An antibody Fv against a Campylobacteraceae cell division protein

The surface covered by this antibody Fv was a mostly helical face of a cell division protein from Campylobacteraceae. Methionine and valine side chains lay on one side, and a run of glutamates and aspartates led along a helix into a loop.

Target sequence: MNQNEINDLMYEVSVLLEAVLYFAGVDKKYLRKAAEVYVEMIDEALDDKDLKGVDEVIEVVKFLKADHPEFFKK

Starting design: VH: QVQLVQSGAEVKKPGASVKVSCKAFGYTFTDYYMHWVRQAPGQGLEWVGWISAKKGNTRYAQKFQGRVTMTRDTSISTAYMELSRLRSDDTAVYYCARVSKGNNYEDLSWGQGTMVTVSS VL: DIQMTQSPSSVSASVGDRVTIACQASQYIFFLLNWYQQRPGKAPQLLIYKASKLKSGVPSRFSGSGSGTDFTLTINSLQPEDFATYYCQQYQGRSKTFGGGTKLEIK

All structures and outcomes here were computed, and none was tested by experiment. Binder residues carry HC or LC for the heavy or light chain, and residues without a prefix belong to the target. Numbering is sequential along each chain. Each candidate was built from and compared with the reference, the best design so far, which at first was the starting design.

The first candidate carried HC N57Y in CDR-H2, where the asparagine had packed against D47 and hydrogen bonded to its side chain and backbone. Predicted affinity was severely compromised. The complex could not be modelled with confidence, perhaps because a tyrosine ring was too bulky so close to the target's loop.

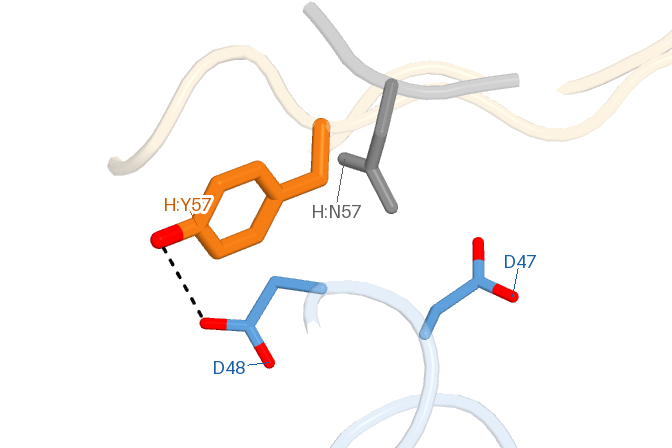
HC N57Y beside D47 and D48, with the old side chain in gray, the new one in orange and target residues in blue. Only one of the repeated predictions is pictured each time, with dashes for its possible hydrogen bonds; the discussion ignores those that don't recur across predictions.

The next candidate combined HC Y33E, HC S52G and HC G102K. The tyrosine had hydrogen bonded to D47, the serine had made no lasting contact, and the glycine backbone had bonded to E44. This binder was predicted to stick far worse than the reference, and its placement was uncertain. A glutamate facing D47 may have been repelled, but the substitutions were not tested separately.

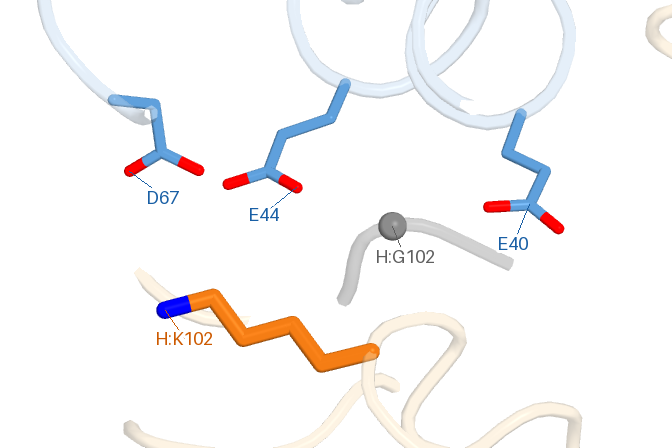
HC G102K, overlaid on the earlier design's pose, near E40, E44 and D67.

HC K55Y replaced a CDR-H2 lysine that had formed salt bridges with D47 and D48. Modelled binding suffered, and no reliable arrangement emerged. A neutral ring presumably could not replace a positive charge beside these aspartates.

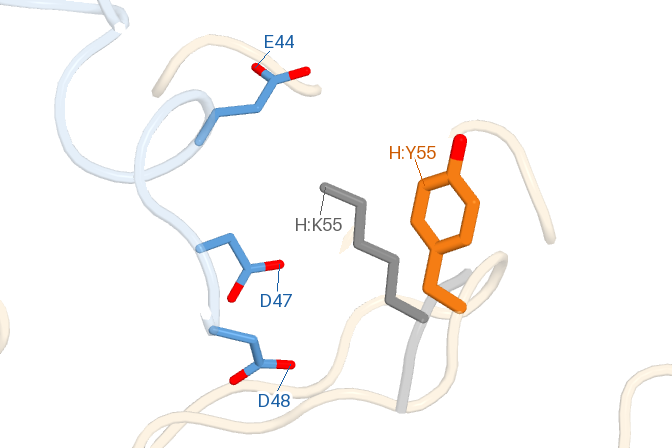
HC K55Y with target residues E44, D47 and D48.

LC F31Y added a hydroxyl to a CDR-L1 ring that had rested against E36 and E40. Predicted affinity was essentially unaltered, and the substitution was not kept. The tyrosine still leaned on E40 and hydrogen bonded to it and to the E36 backbone, while HC R59 gained a bond to the L46 backbone. The new bonds may only have repaid the cost of displacing water.

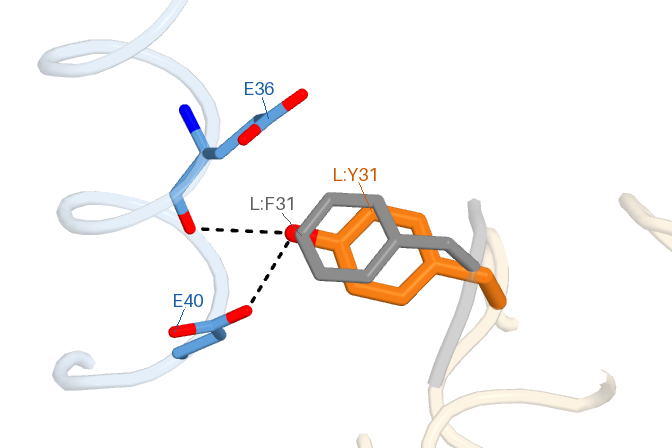
LC F31Y with target residues E36 and E40.

HC K55L, LC F31K and LC L32F came together, replacing the lysine paired with D47 and D48, the ring against E36 and E40, and a leucine against V39. The resulting binder was expected to hold the target far more weakly than the reference. It had no dependable pose. Lost charge pairing, lost ring packing or crowding at V39 could each have contributed.

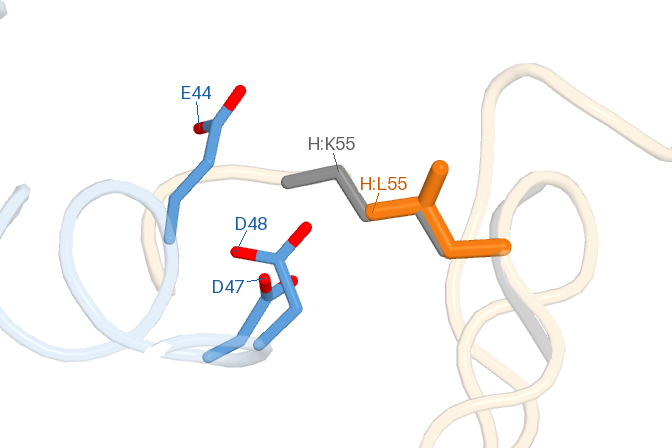
HC K55L, overlaid on the earlier design's pose, near E44, D47 and D48.

Another candidate joined HC N57Y to LC Y28D and LC F30Q. The asparagine had bonded to D47, both rings had touched M10, and the phenylalanine had also reached V39. Computed binding suffered greatly, leaving the contacts unresolved. HC N57Y had done similar harm alone, so any further cost of placing polar groups by M10 was hidden.

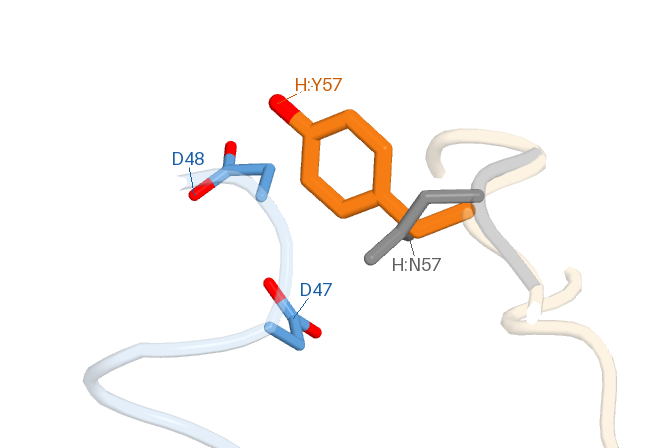
HC N57Y, overlaid on the earlier design's pose, near D47 and D48.

LC F30W enlarged the CDR-L1 ring that had lain against M10 and V39. Predicted affinity improved, and this candidate became the reference. Tryptophan kept both contacts and added V13, which suggested that the broader ring covered more of the nonpolar patch. Elsewhere, HC Y33 traded its D47 hydrogen bond for packing against E44, and LC L32 reached E40. D47 gained a salt bridge with HC R59 but lost its bridge with HC K55 and its backbone bond with HC N57.

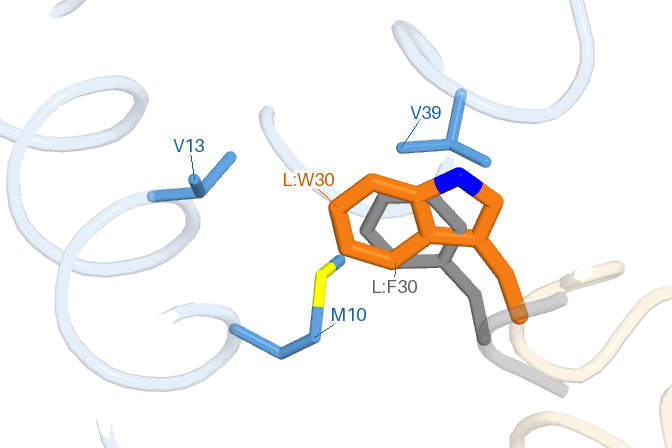
LC F30W with target residues M10, V13 and V39.

On that background came HC N57P, LC G93R and LC R94F. The asparagine had still bonded to D47, while in CDR-L3 the glycine had grazed D43 and the arginine had formed a salt bridge with D47. The binder bearing all three was predicted to stick better than the reference and took its place.

The proline lay against D47 and D48, so a compact residue without a hydrogen-bonding side chain could evidently fit there. LC R93 packed against I42 and formed a salt bridge with E56, and LC F94 rested on D43 and bonded to it through its own backbone. HC Y33 returned from E44 to its D47 bond, HC W50 reached D43, and HC K55 bonded to the E44 backbone, although HC R59 lost its bridges to D43 and D47. The reach to I42 and E56 plausibly helped, but this comparison could not divide the credit.

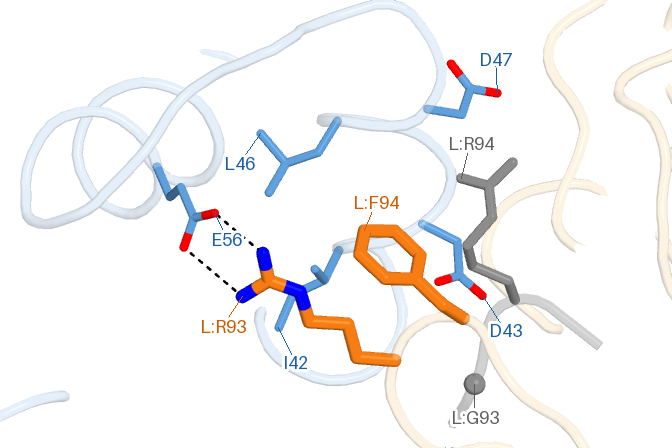
LC G93R and LC R94F with target residues I42, D43, L46, D47 and E56.

HC K55F, HC N103S and LC R93Q followed. The lysine had engaged E44, D47 and D48, the CDR-H3 asparagine had bonded to D43 and the E40 backbone, and the arginine had met I42 and E56. Computed affinity was heavily compromised, with no trustworthy pose. Removing two positive charges opposite an acidic surface was a likely cause, though the shorter serine may also have mattered.

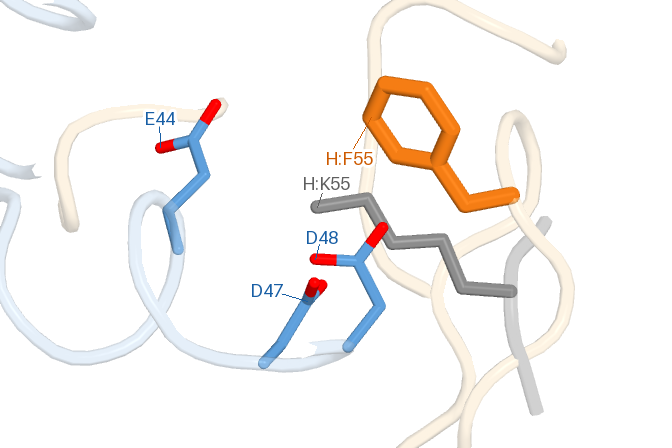
HC K55F with target residues E44, D47 and D48.

The next candidate carried HC Y33K, HC G102Y and LC F94K, at positions that had hydrogen bonded to D47, E44 and D43, respectively. It was predicted to hold on far less well than the reference. HC K33 formed a salt bridge with E44, and HC Y102 kept the backbone bond while touching M41, E44, F63 and D67. Further polar contacts appeared nearby. However, LC K94 only brushed D43, HC W50 left D43, and HC K55 lost its E44 bond and D47 bridge. Those losses apparently outweighed the additions.

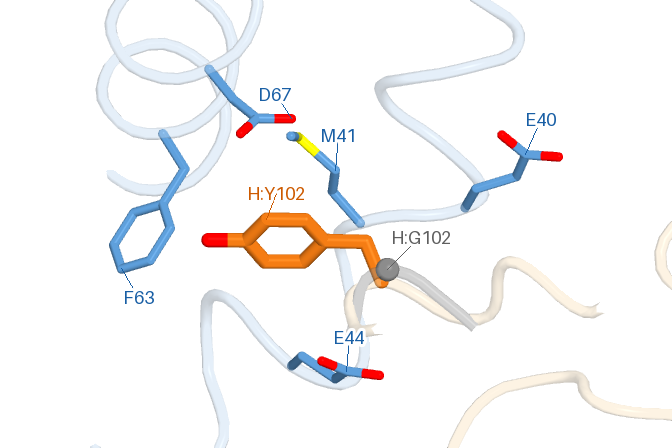
HC G102Y with target residues E40, M41, E44, F63 and D67.

LC F31Y was then tried on the current reference, where the phenylalanine touched E36, V39 and E40. Modelled binding was about the same, and phenylalanine stayed. Tyrosine preserved the packing and again bonded to E40 and the E36 backbone, suggesting that the ring mattered more than the hydroxyl.

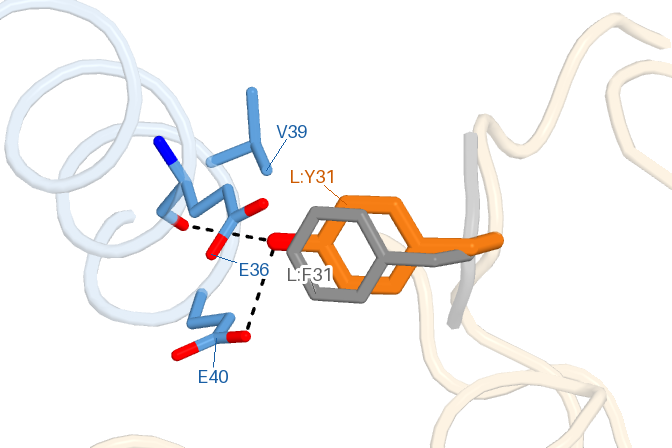
LC F31Y with target residues E36, V39 and E40.

LC Y28V, LC F31N and LC R93L replaced the ring on M10, the ring across E36, V39 and E40, and the arginine at I42 and E56. Predicted affinity fell sharply, and the binder could not be placed reliably. Smaller CDR-L1 side chains probably covered less surface, and leucine could not pair with E56, but their shares were unknown.

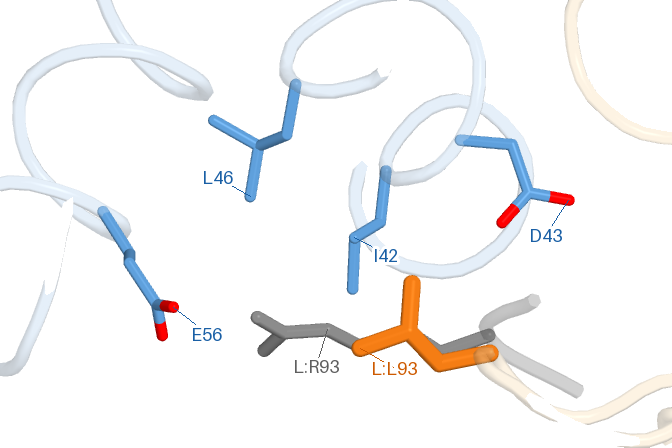
LC R93L, overlaid on the earlier design's pose, near I42, D43, L46 and E56.

LC R93S changed only the arginine that met I42 and E56. This binder was expected to stick far worse than the reference. Serine merely skimmed D43, which also lost its packing with HC W50 and its bond to the LC F94 backbone. With the position now isolated, arginine appeared to supply both reach and charge, and perhaps to steady neighbouring contacts.

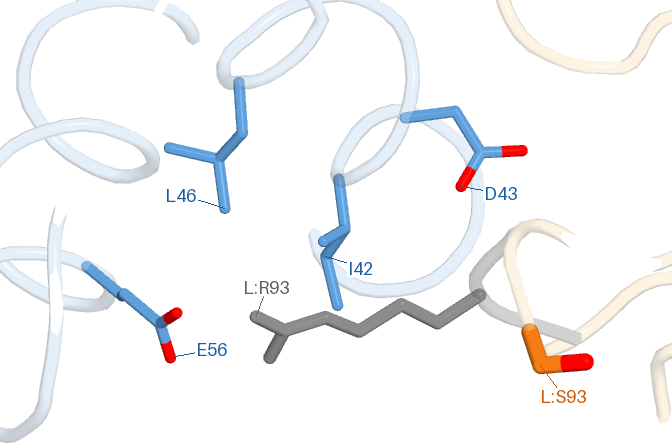
LC R93S with target residues I42, D43, L46 and E56.

LC L32K put lysine where leucine had touched V39. Predicted binding suffered badly, and no convincing complex formed. The likely cost was burying a charge against a nonpolar side chain, even with acidic residues close by.

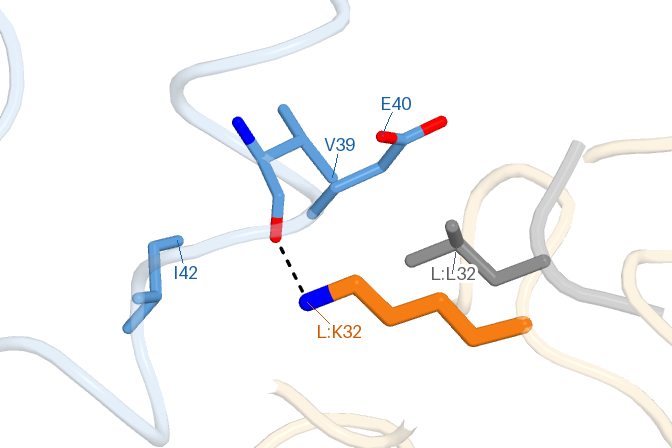
LC L32K with target residues V39, E40 and I42.

HC K101P replaced a CDR-H3 lysine that had lain against E44. Computed affinity was little changed, and the lysine was retained. Proline also packed against E44, though HC W50 lost its D43 contact. The lysine had made no salt bridge in the reference, which may explain why its charge was dispensable.

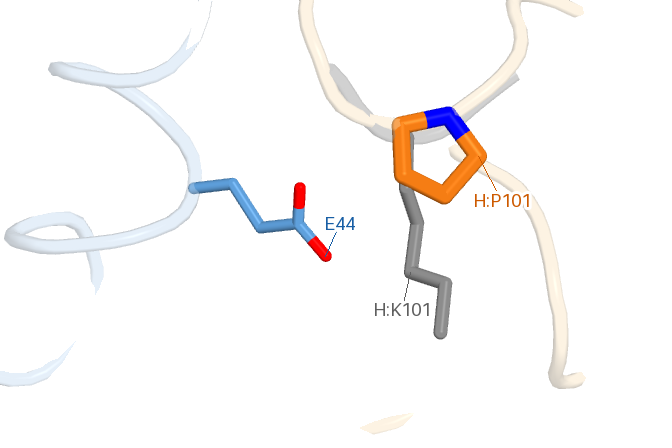
HC K101P with target residue E44.

LC W30L replaced the tryptophan that by now spanned M10, V13, S14 and V39. The leucine version was predicted to stick less well than the reference. It kept M10 and V39 but missed V13 and S14, and a new contact between LC Y28 and I6 apparently did not compensate. As with phenylalanine, the smaller side chain seemed to leave part of the patch uncovered.

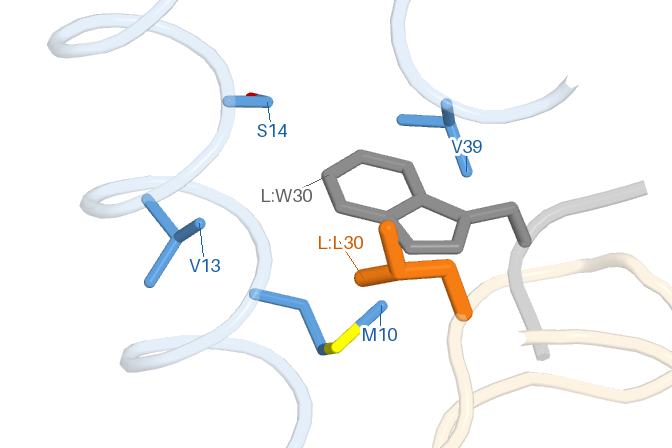
LC W30L with target residues M10, V13, S14 and V39.

The best design overall carried HC N57P, LC F30W, LC G93R and LC R94F. Its predicted binding was far better than that of the start, with moderate confidence in the modelled interface.

Final design: VH: QVQLVQSGAEVKKPGASVKVSCKAFGYTFTDYYMHWVRQAPGQGLEWVGWISAKKGPTRYAQKFQGRVTMTRDTSISTAYMELSRLRSDDTAVYYCARVSKGNNYEDLSWGQGTMVTVSS VL: DIQMTQSPSSVSASVGDRVTIACQASQYIWFLLNWYQQRPGKAPQLLIYKASKLKSGVPSRFSGSGSGTDFTLTINSLQPEDFATYYCQQYQRFSKTFGGGTKLEIK

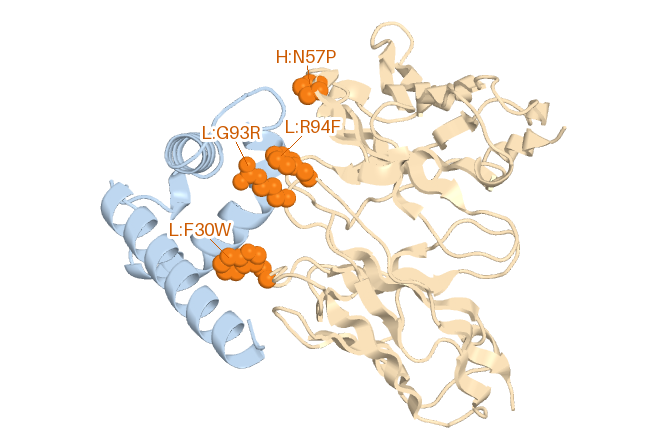
The whole final complex, with the target in pale blue, the binder in pale orange and side chains that differ from the start as orange spheres.

The predictions favored broad nonpolar cover over M10, V13 and V39, with tryptophan at LC 30, leucine at LC 32 and either phenylalanine or tyrosine at LC 31. On the acidic surface they favored well-placed positive charges, chiefly arginine at LC 93 for E56 and lysine at HC 55 for the D47 loop. HC Y33, HC G102, HC N103 and LC F94 supplied hydrogen bonds, although none was tested alone. HC 57 suited a compact residue, and HC 101 accepted lysine or proline. The predictions argued against a bulky ring at HC 57, a charge at LC 32, smaller side chains at LC 30 or LC 93, and the loss of the charge at HC 55.